The target was a DUF4286 family protein from unclassified Dysgonomonas.

Target sequence: MFIYNTTFHIDDDILDDGLVFLKKVYIPQALVSGELYEARLSFIHHQHEESGSSFSLQFRTQSVEDLNNWAQTDGFILQQKMVELFGNKMTGFNTLLEEIDFYK

Starting antibody Fv, with the heavy and light chains each numbered sequentially: VH: EVQLQQSGPELEKPGASVKISCMASGYTFTLYFMNWVKQSNGKSLEWIGNIDTDDGSTRYNQKFKDKATLTVDKSSSTAYMQLKSLTSEDSAVYYCARFDVDPESGTFTDYWGQGTSVTVSS VL: DIVMTQSPATLSVTPGDRVSLSCRASQSVGSGLHWYQQKSHESPRLLIKYNKRTGIPSRFSGSGSGSDFTLSINSVEPEDVGVYYCQNSYKGLYTFGSGTKLEIK

All structures and binding outcomes here were predicted from computer models of the interface, and none was measured.

The first candidate introduced light K91L, which left predicted affinity about the same as that of the starting design, the initial reference. In CDR-L3, light Lys91 had rested against target Asp12 and shared a backbone-to-backbone hydrogen bond with it. Leucine kept both contacts, probably because neither required a charged side chain. Elsewhere, light Lys52 gained a hydrogen bond to the backbone of target Glu84, and heavy Val101 lost contact with target Val20. The edit was not kept.

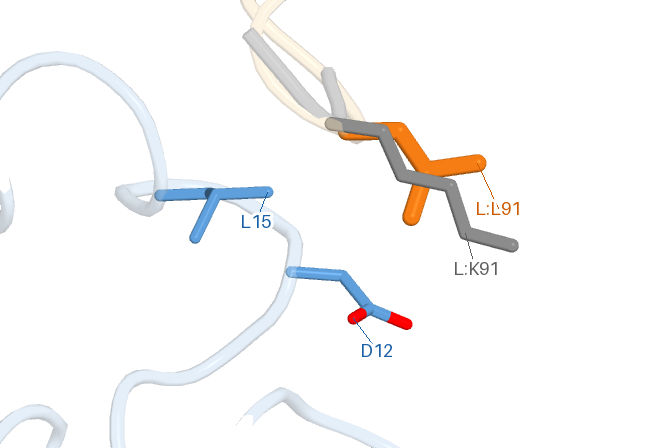
Light K91L is shown near target Asp12 and Leu15, with the old side chain gray, the new one orange and target residues blue. Here and below, any dashes link polar atoms that lie close in one sampled model; only those that persist from model to model count as bonds in the text.

The next edit, light Y50H, amounted to a downgrade in predicted binding and was dropped. Light Tyr50 in CDR-L2 had packed against target Ile14 and Asp17 and hydrogen-bonded to the latter. With histidine, the complex could not be modelled reliably, so the new contacts were unknown. Its smaller ring may have lacked the reach to do both jobs.

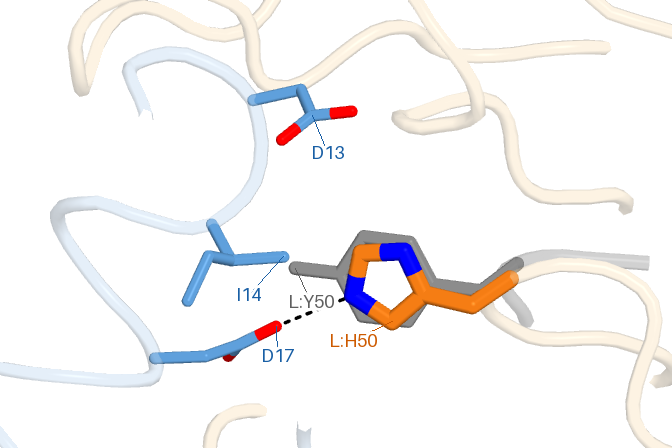
Light Y50H is shown with target Asp13, Ile14 and Asp17.

Together, heavy L31I and light Y50F weakened predicted binding, and the reference stood. Heavy Leu31 in CDR-H1 had only grazed target Lys24, while phenylalanine removed the hydroxyl that light Tyr50 could offer target Asp17. That loss was a plausible cause, but the edits came as a pair and yielded no trustworthy structure to check.

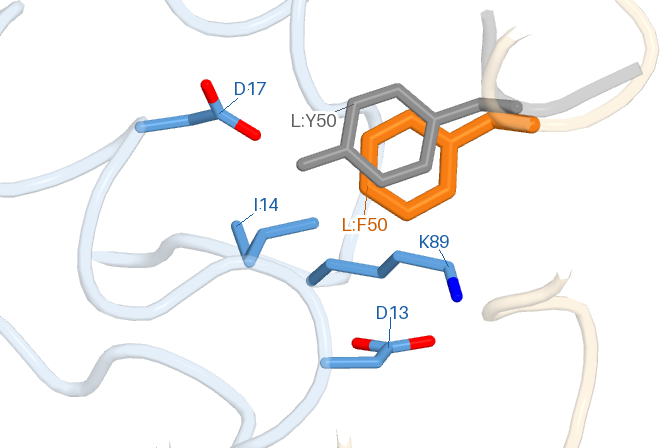
Light Y50F appears among target Asp13, Ile14, Asp17 and Lys89.

Introducing heavy V101P decreased the computed affinity, and it too was discarded. Heavy Val101 in CDR-H3 had sat on a hydrophobic patch formed by the target's helical residues Val20, Phe21 and Leu85. The candidate's placement on the target was uncertain. Proline restricts the backbone and lacks an amide hydrogen, so it may have distorted the loop.

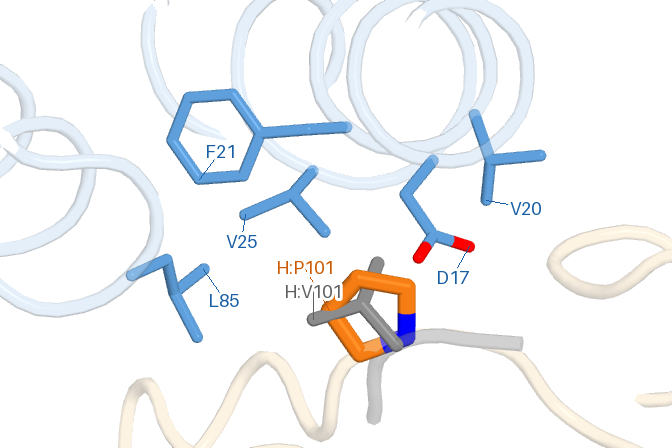
Heavy V101P is drawn with target Val20, Phe21 and Leu85.

Heavy V101I combined with light S31I was an upgrade to predicted binding, and this candidate became the reference. Heavy Ile101 packed against target Val20 and Leu85, though without valine's contact with Phe21. In CDR-L1, light Ile31 kept a backbone hydrogen bond to target Asp13 and traded serine's other hydrogen bonds, to target Asp13 and Lys89, for packing against those residues and Ile14. Added nonpolar surface may have helped, but neither edit was tested alone.

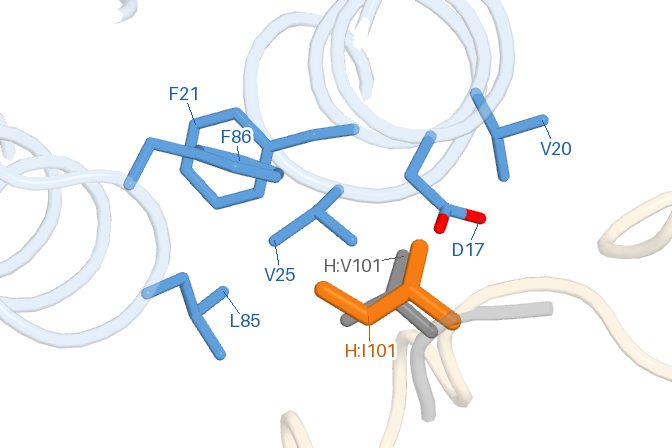
Heavy V101I is shown with nearby target residues including Val20, Phe21, Leu85 and Phe86.

Light I31N left modelled binding essentially unchanged, so isoleucine stayed. Asparagine retained the backbone hydrogen bond to target Asp13 but gave up the packing against target Asp13, Ile14 and Lys89. This suggested that the packing mattered less than its appearance in the model implied.

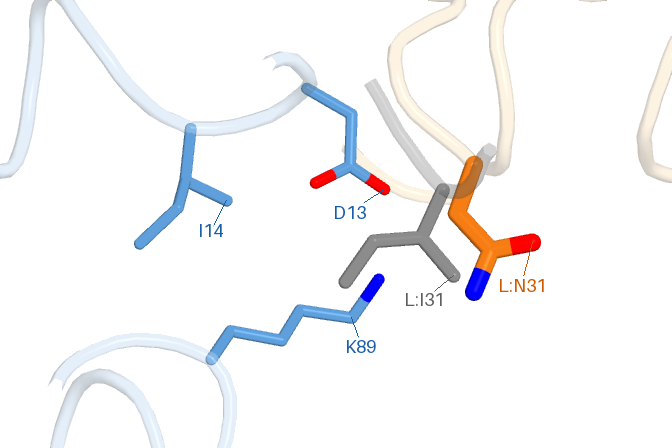
Light I31N appears beside target Asp13, Ile14 and Lys89.

Introducing light V29I made little difference to predicted affinity, and the edit was set aside. Valine and isoleucine at this CDR-L1 position both merely brushed target Asp13, so the extra carbon apparently found nothing useful to contact.

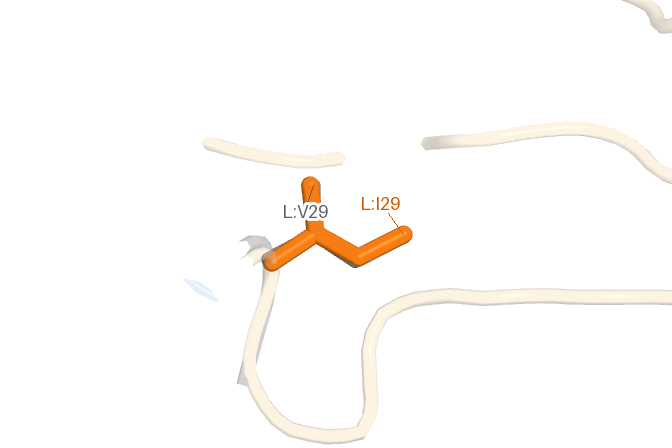
Light V29I is shown with no target residue close enough to be drawn.

The combination of heavy G106A, light Y50V and light Y90H was a large downgrade to predicted binding, and none was carried forward. Heavy Gly106 had scarcely reached target Leu85, but both tyrosines had been well engaged: light Tyr50 with target Ile14 and Asp17, and light Tyr90 with target Asp12 and Asp13. No dependable model of the complex emerged. Shrinking both aromatic side chains may have undermined the light chain's hold, although the individual effects could not be separated.

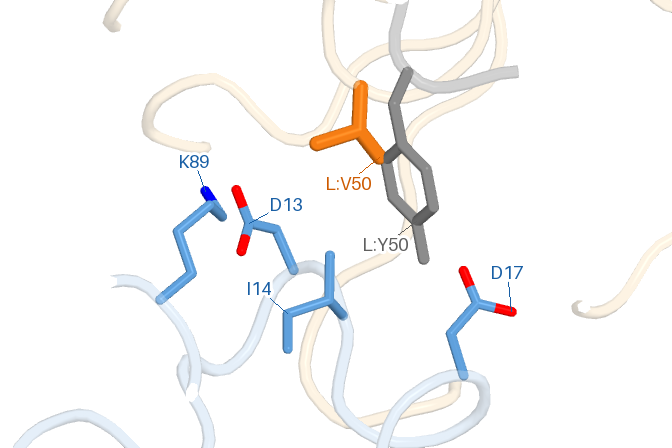
Light Y50V is drawn with target Asp13, Ile14, Asp17 and Lys89.

Light I31T left expected binding about where it was, and the reference remained. Threonine replaced isoleucine's packing with hydrogen bonds to target Asp13 and Lys89, like those of the original serine. Isoleucine, asparagine and threonine had now fared alike while sharing the backbone hydrogen bond to target Asp13, which pointed to a position tolerant of different side chains.

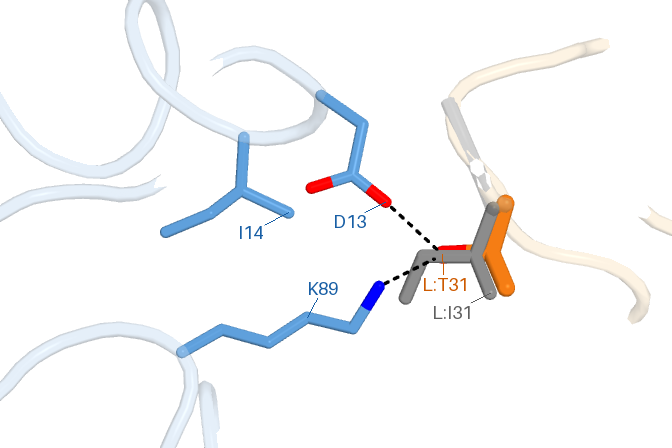
Light I31T is shown next to target Asp13, Ile14 and Lys89.

Introducing heavy L31K increased predicted affinity, and the edit joined the reference. Like leucine before it, the lysine made only glancing contact with target Lys24. The contacts did not explain the gain.

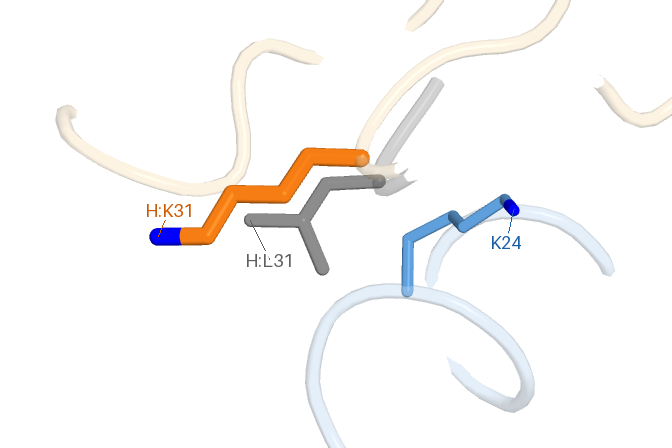
Heavy L31K appears with target Lys24.

Heavy G106N was an upgrade to computed binding and was carried forward. Where glycine in CDR-H3 had hardly met target Leu85, asparagine packed against target Lys81 and Leu85 and hydrogen-bonded to target Glu84 and the Lys81 backbone. The gain probably came from placing a polar side chain against a little-used stretch of helix. Other contacts shifted too. Heavy Phe33 gained packing with target Lys23, heavy Arg59 formed a salt bridge with target Asp16, and heavy Ile101 exchanged target Val20 for Phe21. Meanwhile, heavy Asp55 lost its salt bridge to target Lys23, and heavy Asp100 parted from target Val20.

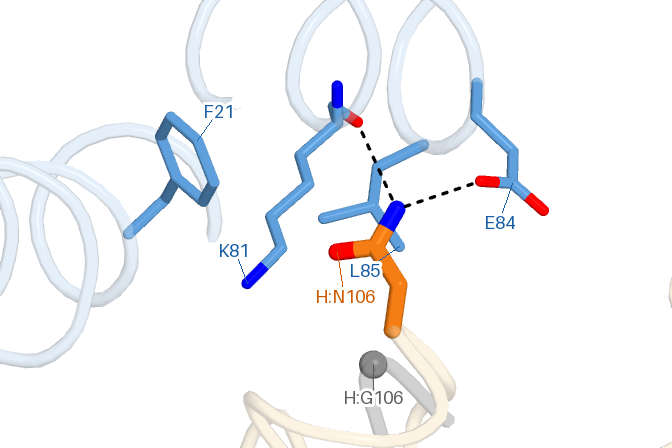
Heavy G106N is drawn with target Phe21, Lys81, Glu84 and Leu85.

Heavy F33Y, light G32A and light Y94R jointly strengthened predicted binding, and all three entered the reference. Heavy Tyr33 kept phenylalanine's packing against target Val20 and Lys24, but not Lys23. Light Ala32 settled against target Asp13, which glycine had only skimmed. Light Arg94 replaced tyrosine's hydrogen bond and packing at target Asp16 with a salt bridge, a natural match for this acidic stretch, though no single edit could be credited.

Around these edits, heavy Asp55 recovered its salt bridge to target Lys23, heavy Ile101 gained target Asp17 while losing Val25, and heavy Asp100 came near the like charge of target Asp17. Heavy Pro103 lost a backbone hydrogen bond to target Lys81, and heavy Phe108 lost contact with target Phe86.

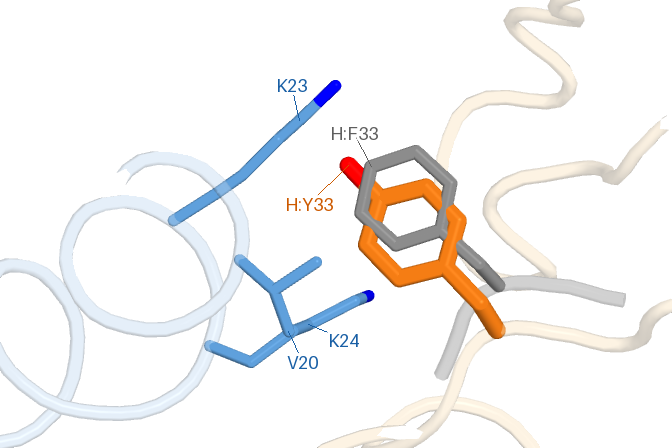
Heavy F33Y is shown with target Val20, Lys23 and Lys24.

Introducing light S89H left predicted affinity roughly unchanged, so serine was retained. That CDR-L3 serine had made marginal contact with target Asp13, whereas histidine packed against target Asp16 and hydrogen-bonded to it. With heavy Arg59 and light Arg94 already engaging that aspartate in the reference, another partner may have had little to add.

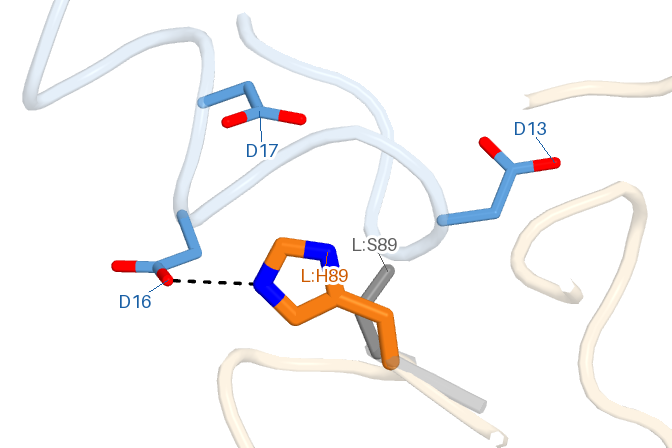
Light S89H appears near target Asp13, Asp16 and Asp17.

Pairing heavy Y32R with heavy I101T was a severe downgrade to modelled binding, and both were rejected. Heavy position 32 stayed at the fringe of target Lys24 with either residue. Heavy Ile101 had contacted target Asp17, Val20, Phe21 and Leu85, but threonine kept only Leu85. A smaller, polar side chain on this hydrophobic patch was a likely problem, though arginine near the target's lysine could also have contributed. Nearby, heavy Pro103 lost its packing with target Lys24 and regained its backbone hydrogen bond to target Lys81, heavy Phe108 returned to target Phe86, and heavy Asp100 moved away from target Asp17.

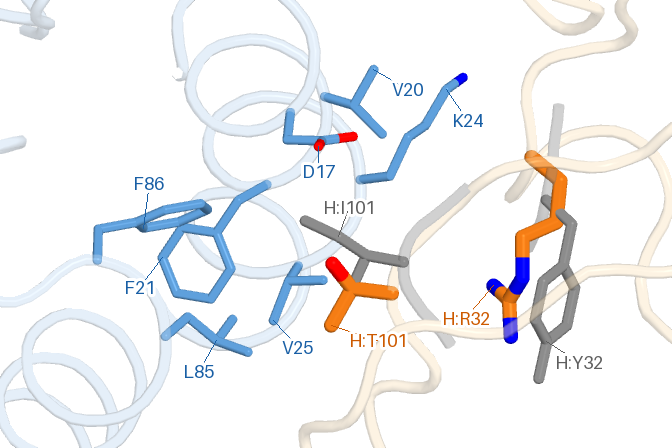
Heavy I101T and heavy Y32R are shown with target residues including Val20, Phe21, Lys24 and Leu85.

Heavy D52E, heavy P103E and light Y50P together greatly weakened predicted binding, leaving the reference in place. Heavy Asp52 in CDR-H2 had formed salt bridges with target Lys23 and Lys24, heavy Pro103 had lain against target Lys24 and Val25, and light Tyr50 had held target Ile14 and Asp17. The candidate could not be positioned with confidence. Lengthening the acid, exchanging a rigid proline for a charge or removing the tyrosine could each have done harm.

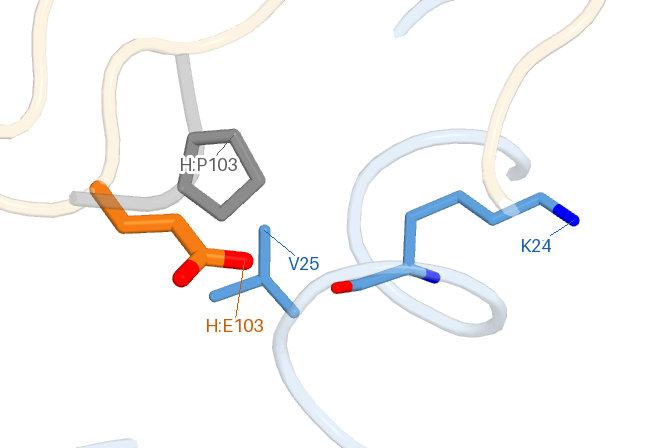
Heavy P103E is drawn beside target Lys24 and Val25.

The best design overall carried heavy L31K, F33Y, V101I and G106N with light S31I, G32A and Y94R. It was predicted to bind far better than the starting design, and its interface was modelled with confidence.

Final sequence: VH: EVQLQQSGPELEKPGASVKISCMASGYTFTKYYMNWVKQSNGKSLEWIGNIDTDDGSTRYNQKFKDKATLTVDKSSSTAYMQLKSLTSEDSAVYYCARFDIDPESNTFTDYWGQGTSVTVSS VL: DIVMTQSPATLSVTPGDRVSLSCRASQSVGIALHWYQQKSHESPRLLIKYNKRTGIPSRFSGSGSGSDFTLSINSVEPEDVGVYYCQNSYKGLRTFGSGTKLEIK

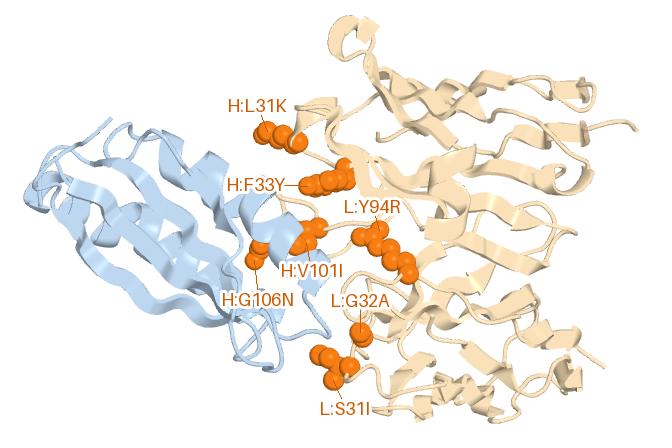
The whole final complex is shown with the target pale blue, the binder pale orange and the side chains that differ from the start as orange spheres.

For this target, the predictions favored a hydrophobic CDR-H3 center surrounded by complementary polar groups. Heavy Ile101, Pro103 and Phe108 together covered target Val20, Phe21, Val25 and Leu85, while heavy Asn106 added hydrogen bonds at target Lys81 and Glu84. Heavy Asp52 and Asp55 met the basic pair of target Lys23 and Lys24, with an aromatic ring alongside at heavy position 33. Positive side chains faced the target's acids: heavy Arg59 and light Arg94 at Asp16, light Lys49 at Asp17, and the replaceable light Lys91 at Asp12. Light Tyr50, Tyr90 and Ala32 lined the target loop from Asp12 to Ile14. Light position 31 accepted polar or nonpolar residues, and lysine was preferred to leucine at heavy position 31 for no evident reason.

The predictions argued against proline at heavy position 101 and, less directly, against a polar residue there. They also favored keeping light Tyr50, since every candidate that replaced it, alone or alongside other edits, was expected to bind more weakly.